# A nanobody against a Mesonia response regulatory domain

The starting design was a nanobody (VHH) set against a response regulatory domain-containing protein from *Mesonia*. All structures and binding effects here were computed rather than measured, and may be mistaken.

Target sequence: MENKIKIFLVDDQQIANFIMKKVISTLAIDCEVIAFDKPKEALSALSENKPHLIFLDLNMPLINGWQFLEYMQDDQETKVVILTSSIDPVDEKKSKEFPQVIHYETKPPSKEKIKAIISREIK

Starting nanobody, numbered sequentially along the chain: QVQLVESGGGLVQAGGSLRLSCAASGSDSHIIIKGWYRQAPGKQRELVAAIDSDELDDYADSVKGRFTLSRDNAKNTVYLQMNSLKPEDTAVYYCNVIARRRYWGQGTQVTVSS

Predicted structure:
């Protein structure tokens, strides 16, 4: 099943990952979703799993989303969608410094937007 | 800032029902996810059920088919209807709300006797 999109959800808030898994399941897209509430575990899993797409929260304890992006910089093929509660335009501007980041979205992203993002990566 | 007031816990016989309530009040109007966790004695806190602002809900496998979330947006309240209760459901139940910040209630005890 090498055609499946593999997606990481990285958010320290277990409930956010729980709902996002459900949202993705309703899209009728054949994809594998792995949720991490500890960003260190997601980083350790990158080389083995080689996800196509990461939905990444910025505000996490210990390793925040910016540090996560720095730690994954050797992975040039995985694309990142930032999901954040922040409305601070400084954060969106900073996200453009990371070429892996393909989208910056405010929580909650619409179901239509999530579908569009994932569908683009299937092709 | 949001304050959460939990209610509806108590003692019930196995096979019985309870309805938990979590009323949210305060100034953080950007509430996006509401849910319930529980913690049984000697166990880690576990997610039970969650519902988002679009009313998409999901449940832990251990409670699927028995527990139902609903909400009253006018009262900023989420409910957990717990049916067919088992002794294994005995725990402190915590409301959790995600907005710009994360908010927790103080917990309400549910005890299911055989």
């Amino acid at each position: 099943m090498e055609n499946k999109i593999k997606i990481f959800l990285v958010d320290d808030q277990q409930i956010a990952n729980f709902i996002m898994k459900k949202v993705i399941s309703t899209l009728a897209i054949d994809c594998e979703v792995i949720a991490f509430d500890k960003p260190k575990e997601a980083l350790s899993a990158l080389s083995e799993n080689k996800p196509h797409l990461i939905f990444l929260d910025l505000n996490m304890p210990l390793i925040n989303g910016w540090q996560f992006l720095e730690y994954m910089q050797d992975d040039q093929e995985t694309k990142v969608v930032i999901l954040t509660s922040s409305i601070d335009p400084v954060d969106e501007k900073k996200s453009k410094e990371f070429p892996q980041v393909i989208h910056y979205e405010t929580k909650p992203p619409s179901k239509e937007k999530i579908k569009a993002i994932i569908s683009r990566e299937i092709k | 800032q949001v304050q959460l007031v939990e209610s509806g816990g108590g003692l019930v016989q196995a096979g019985g029902s309870l309805r938990l309530s979590c009323a949210a009040s305060g100034s953080d109007s950007h509430i996006i996810i509401k849910g319930w966790y529980r913690q049984a004695p000697g166990k880690q806190r576990e997610l039970v059920a969650a519902i988002d602002s679009d009313e998409l809900d999901d449940y832990a496998d251990s409670v699927k088919g028995r527990f139902t979330l609903s909400r009253d947006n006018a009262k900023n309240t989420v409910y957990l209807q717990m049916n067919s209760l088992k002794p294994e459901d005995t725990a402190v139940y915590y409301c959790n709300v995600i907005a710009r910040r994360r908010y927790w209630g103080q917990g309400t005890q549910v005890t299911v006797s055989s």

The binder lay across a helical, largely hydrophobic stretch of the target. Its Ile33 (CDR1), Ala50 and Asp52 (CDR2), Ile98 (CDR3) and framework residues Tyr37 and Leu47 together covered target Ile15, Ala16, Phe18 and Ile19. Further along, binder Leu56 and Asp58 met target Lys22. Binder Ile32 rested on a target loop at Lys107 and Pro108, while Arg102 reached target Asp12 and Gln13.

Each design was made from the best so far, called the parent, and compared with it.

## Ile33Met and Asp58Gln

The predicted effect on affinity of Ile33Met with Asp58Gln was strongly detrimental. Ile33 had covered target Ile15, Ala16 and Ile19, and Asp58 had lain against target Phe18 and Lys22. Both replacements were longer and more flexible, but the variant could not be placed reliably, so neither could be singled out.

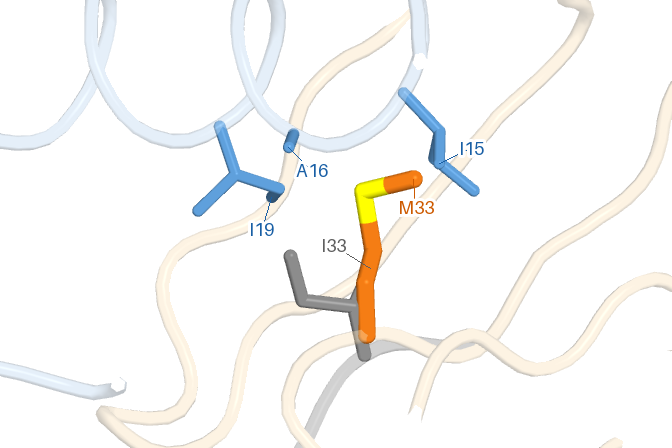
Ile33Met overlaid on the parent's pose near target Ile15, Ala16 and Ile19, with the old side chain gray, the new one orange and target residues blue. Dashes in these pictures mark polar contacts in a single prediction; the discussion ignores those that don't recur across predictions.

## Gly35Ala

The binder was altered by Gly35Ala, and its modelled grip loosened. Gly35, in CDR1, had only grazed target Ile15. With no dependable pose for the variant, one can only infer that the added methyl took up space that Ile15 needed.

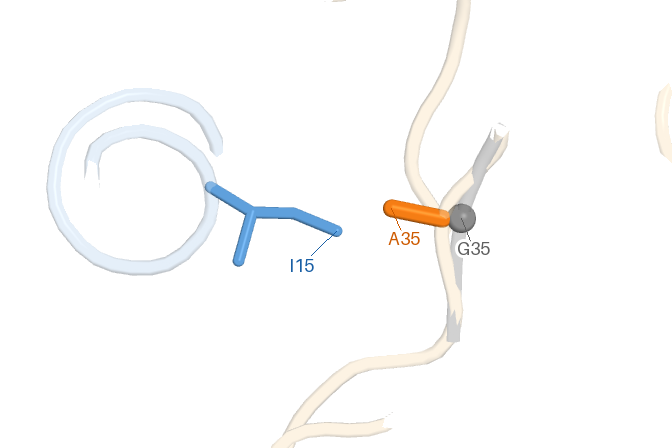
Gly35Ala overlaid on the parent's pose beside target Ile15.

## Ile51Tyr and Asp58Glu

The Ile51Tyr, Asp58Glu form was predicted to perform far worse than the parent. Ile51, in CDR2, had made only glancing contact with target Ile19, while Asp58 sat against target Phe18 and Lys22. Both changes added bulk, and either might explain why no convincing complex emerged.

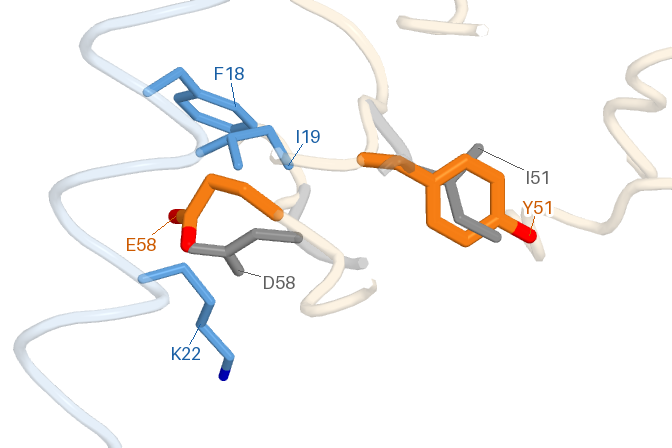
Ile51Tyr and Asp58Glu overlaid on the parent's pose near target Phe18, Ile19 and Lys22.

## Gly35Ser

The computed effect of Gly35Ser on binding was very unfavorable, and the binder's placement became uncertain. Serine would bring both extra volume and a hydroxyl next to the target's nonpolar Ile15, which may be why it fared worse than alanine.

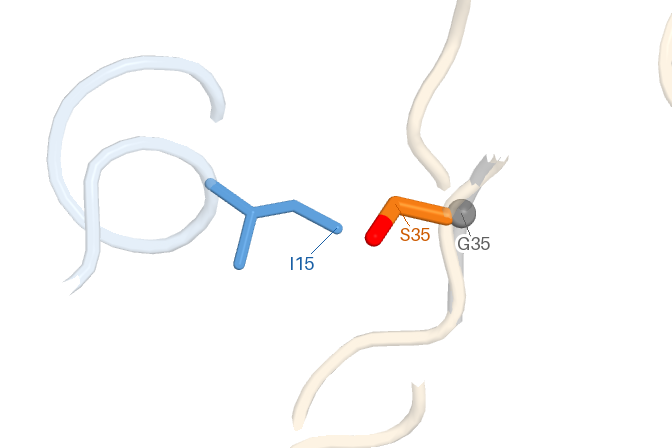
Gly35Ser overlaid on the parent's pose beside target Ile15.

## Arg102Glu

For Arg102Glu, the expected effect on affinity was beneficial. In CDR3, Arg102 had formed a salt bridge with target Asp12 and a hydrogen bond to target Gln13. Glutamate gave up both and simply rested against Gln13. These contacts did not explain the gain, but the salt bridge was evidently dispensable in the model. This design became the parent.

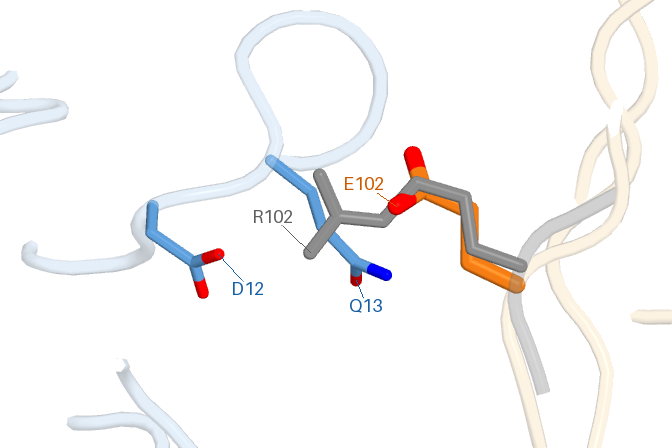
Arg102Glu with target Asp12 and Gln13.

## Ile33Val and Asp58Thr

Ile33Val and Asp58Thr together greatly loosened the predicted grip, leaving no trustworthy pose. Valine would offer less surface to target Ile15, Ala16 and Ile19, and threonine would put a branched side chain against target Phe18 and Lys22. Their effects could not be separated.

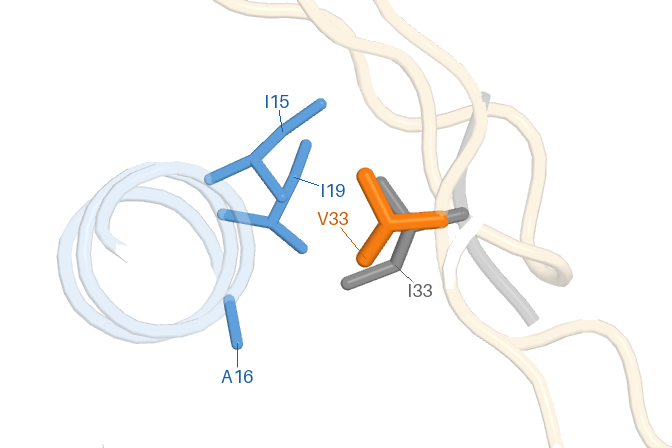
Ile33Val overlaid on the parent's pose near target Ile15, Ala16 and Ile19.

## Asp58Tyr

The Asp58Tyr form performed far worse than the parent in the prediction and had no well-defined position on the target. Here position 58 changed alone. An aromatic ring might seem a natural partner for target Phe18, but the space beside Phe18 and Lys22 was probably too tight for one.

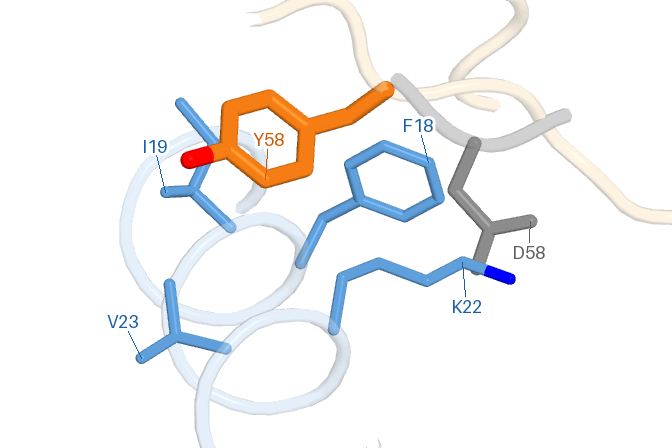
Asp58Tyr near target Phe18, Ile19, Lys22 and Val23.

## Gly35Arg

The modelled effect of Gly35Arg was severely detrimental, again without a reliable complex. Arginine would force a long, charged side chain toward target Ile15. Alanine, serine and arginine had all lost ground, suggesting that glycine served by leaving room.

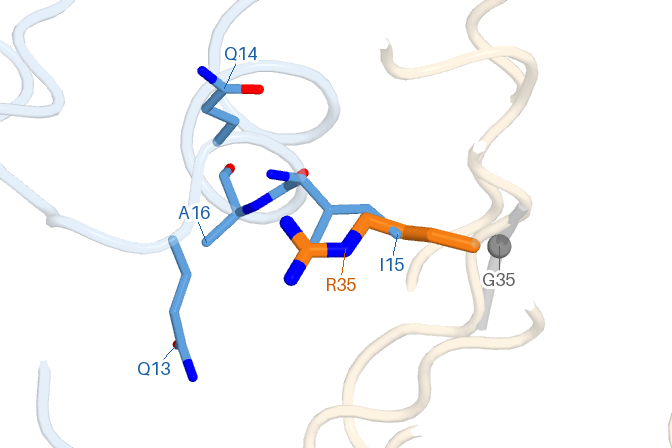
Gly35Arg overlaid on the parent's pose near target Gln13, Gln14, Ile15 and Ala16.

## Asp54Asn

Asp54Asn was predicted to benefit affinity. Neither residue at this CDR2 position made lasting contact with the target, although binder Arg100 newly leaned on target Ile87. Removing a negative charge from an acidic loop may have helped indirectly, but local contacts gave no explanation. The new parent carried Arg102Glu and Asp54Asn.

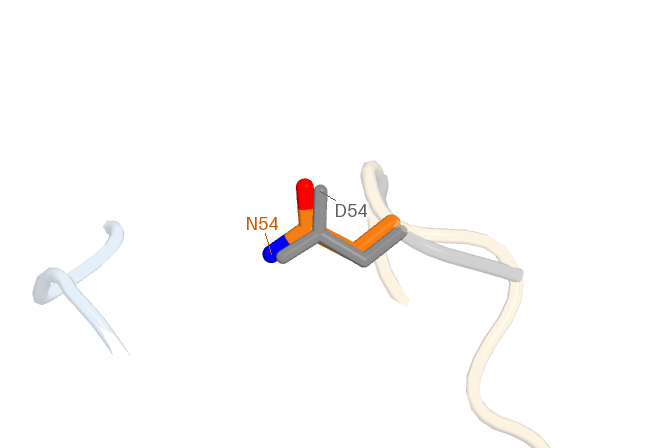
Asp54Asn, with no target residue near enough to be drawn.

## Tyr59Phe

With Tyr59Phe, the computed grip stayed about as it was. Both rings merely brushed target Phe18 from CDR2, so the hydroxyl seemed to contribute little. The parent kept its tyrosine.

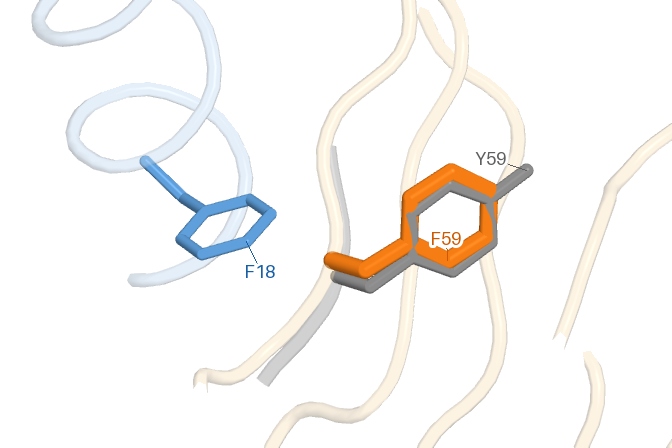
Tyr59Phe beside target Phe18.

## Asp57Gly

The Asp57Gly form was expected to bind much more weakly than the parent. Asp57 had only skimmed target Lys22, yet without it the binding arrangement became uncertain. Glycine may have made CDR2 too flexible, or removed a useful negative charge near the lysine.

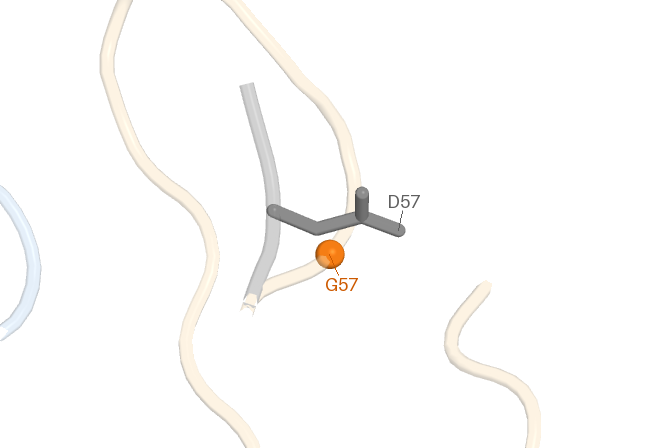
Asp57Gly overlaid on the parent's pose, with no target residue near enough to be drawn.

## Leu56Asp

The predicted effect of Leu56Asp on binding was detrimental. Leucine had lain against target Lys22 and Val23. Aspartate formed a salt bridge with Lys22 and touched target Phe18, but the binder sat differently and this position lost Val23. The charge pair apparently did not repay the lost nonpolar contact.

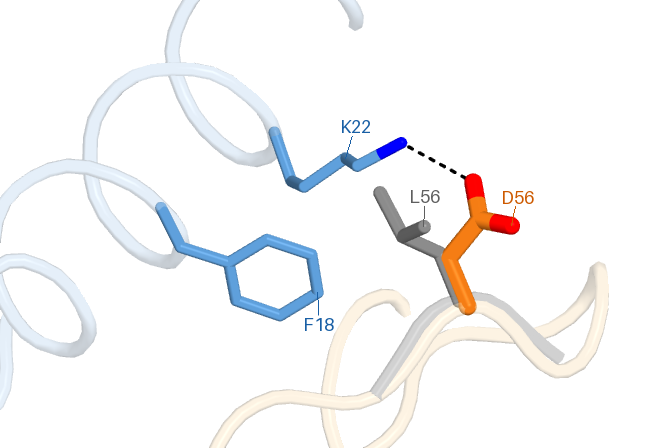
Leu56Asp near target Phe18 and Lys22, with the parent overlaid on the new pose.

## Ile33Trp and Ile98Val

The expected effect on affinity of Ile33Trp with Ile98Val was adverse. Tryptophan kept target Ile15, Ala16 and Ile19 and also reached Lys107, while the shorter Val98 nearly lost touch with target Gln13 and Ile15. Binder Tyr37 stopped pressing on Ile15 and met target Gln14, to which Leu47 gained a backbone hydrogen bond. Poorer enclosure of Ile15 was a plausible cause, though neither change was isolated.

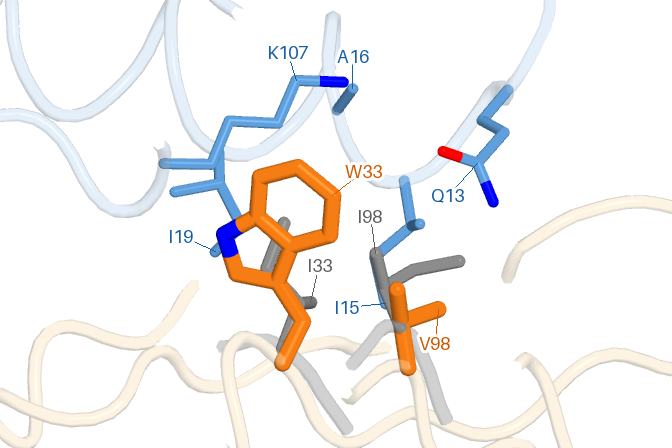
Ile33Trp and Ile98Val with target Gln13, Ile15, Ala16, Ile19 and Lys107.

## Asp52Leu and Asp58Glu

The binder was altered by Asp52Leu and Asp58Glu, and its predicted hold weakened sharply, with no credible pose. Asp52 had rested on target Ile19, seemingly a good neighbor for leucine. However, both designs containing Glu58 fared very poorly, so crowding at target Phe18 and Lys22 could have masked whatever leucine did.

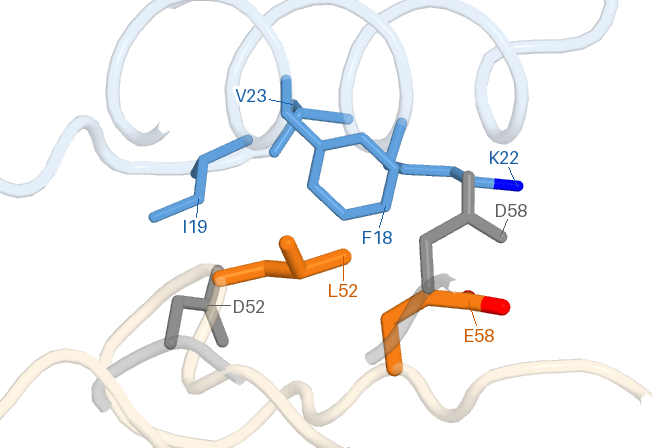
Asp52Leu and Asp58Glu near target Phe18, Ile19, Lys22 and Val23.

## Leu56Glu and Tyr59Arg

In the model, the Leu56Glu, Tyr59Arg form performed worse than the parent. Like Asp56, Glu56 paired with target Lys22, touched Phe18 and left Val23 as the pose shifted. Arg59 grazed target Ile15 instead of Phe18. The resemblance to Leu56Asp pointed to the acid, though arginine may have contributed.

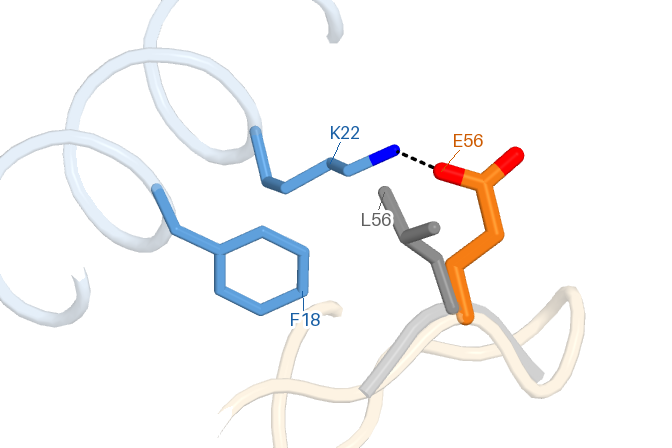
Leu56Glu near target Phe18 and Lys22, with the parent overlaid on the new pose.

## Leu56Val and Asp58Ala

The computed effect of Leu56Val with Asp58Ala was favorable. Valine kept target Lys22 and Val23, and alanine kept Phe18 and Lys22. Binder Asp52 and Asn54 now reached target Pro108, and Asn54 hydrogen-bonded to the backbone of Pro109, while Arg100 left Ile87. The smaller side chains may have let CDR2 settle closer, though neither could be credited alone. Both were kept.

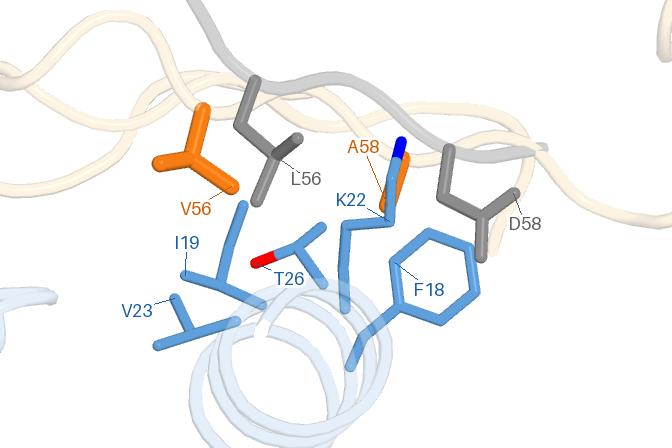
Leu56Val and Asp58Ala with target Phe18, Ile19, Lys22, Val23 and Thr26.

## The final design

The best design combined Asp54Asn, Leu56Val, Asp58Ala and Arg102Glu. It was predicted to bind far better than the start, with a confidently modelled interface in which binder Asp57 made a salt bridge and a backbone hydrogen bond with target Lys22.

Final sequence: QVQLVESGGGLVQAGGSLRLSCAASGSDSHIIIKGWYRQAPGKQRELVAAIDSNEVDAYADSVKGRFTLSRDNAKNTVYLQMNSLKPEDTAVYYCNVIARREYWGQGTQVTVSS

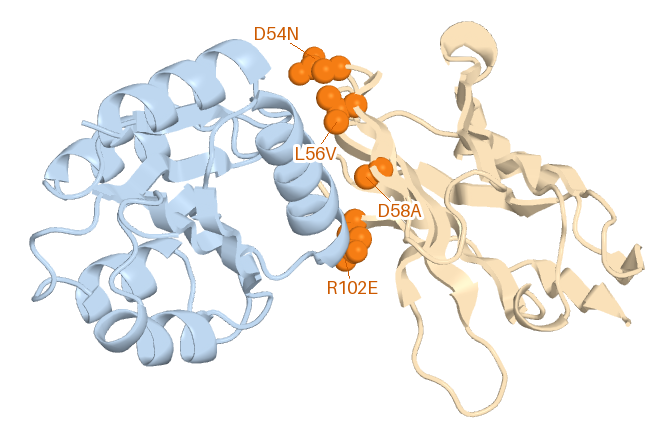
The final complex, with the target pale blue, the binder pale orange and side chains differing from the start as orange spheres.

## What this target wants

The predictions favored a close, mostly nonpolar fit around target Ile15, Phe18 and Ile19, supplied by binder Ile33, Tyr37, Leu47, Ala50 and Ile98, with glycine at 35 leaving room. Near target Lys22 and Val23, they favored a compact hydrophobic residue at binder position 56, aspartate at 57 and a small side chain at 58. Binder Ile32, Asp52 and Asn54 extended the interface onto the target's Pro108 loop, and glutamate was preferred over arginine at 102.

The predictions argued against any side chain at 35, glycine at 57, bulk at 58 and acids at 56. A salt bridge alone was a poor guide: designs that gained one at 56 lost predicted affinity, while the design that gave one up at 102 improved.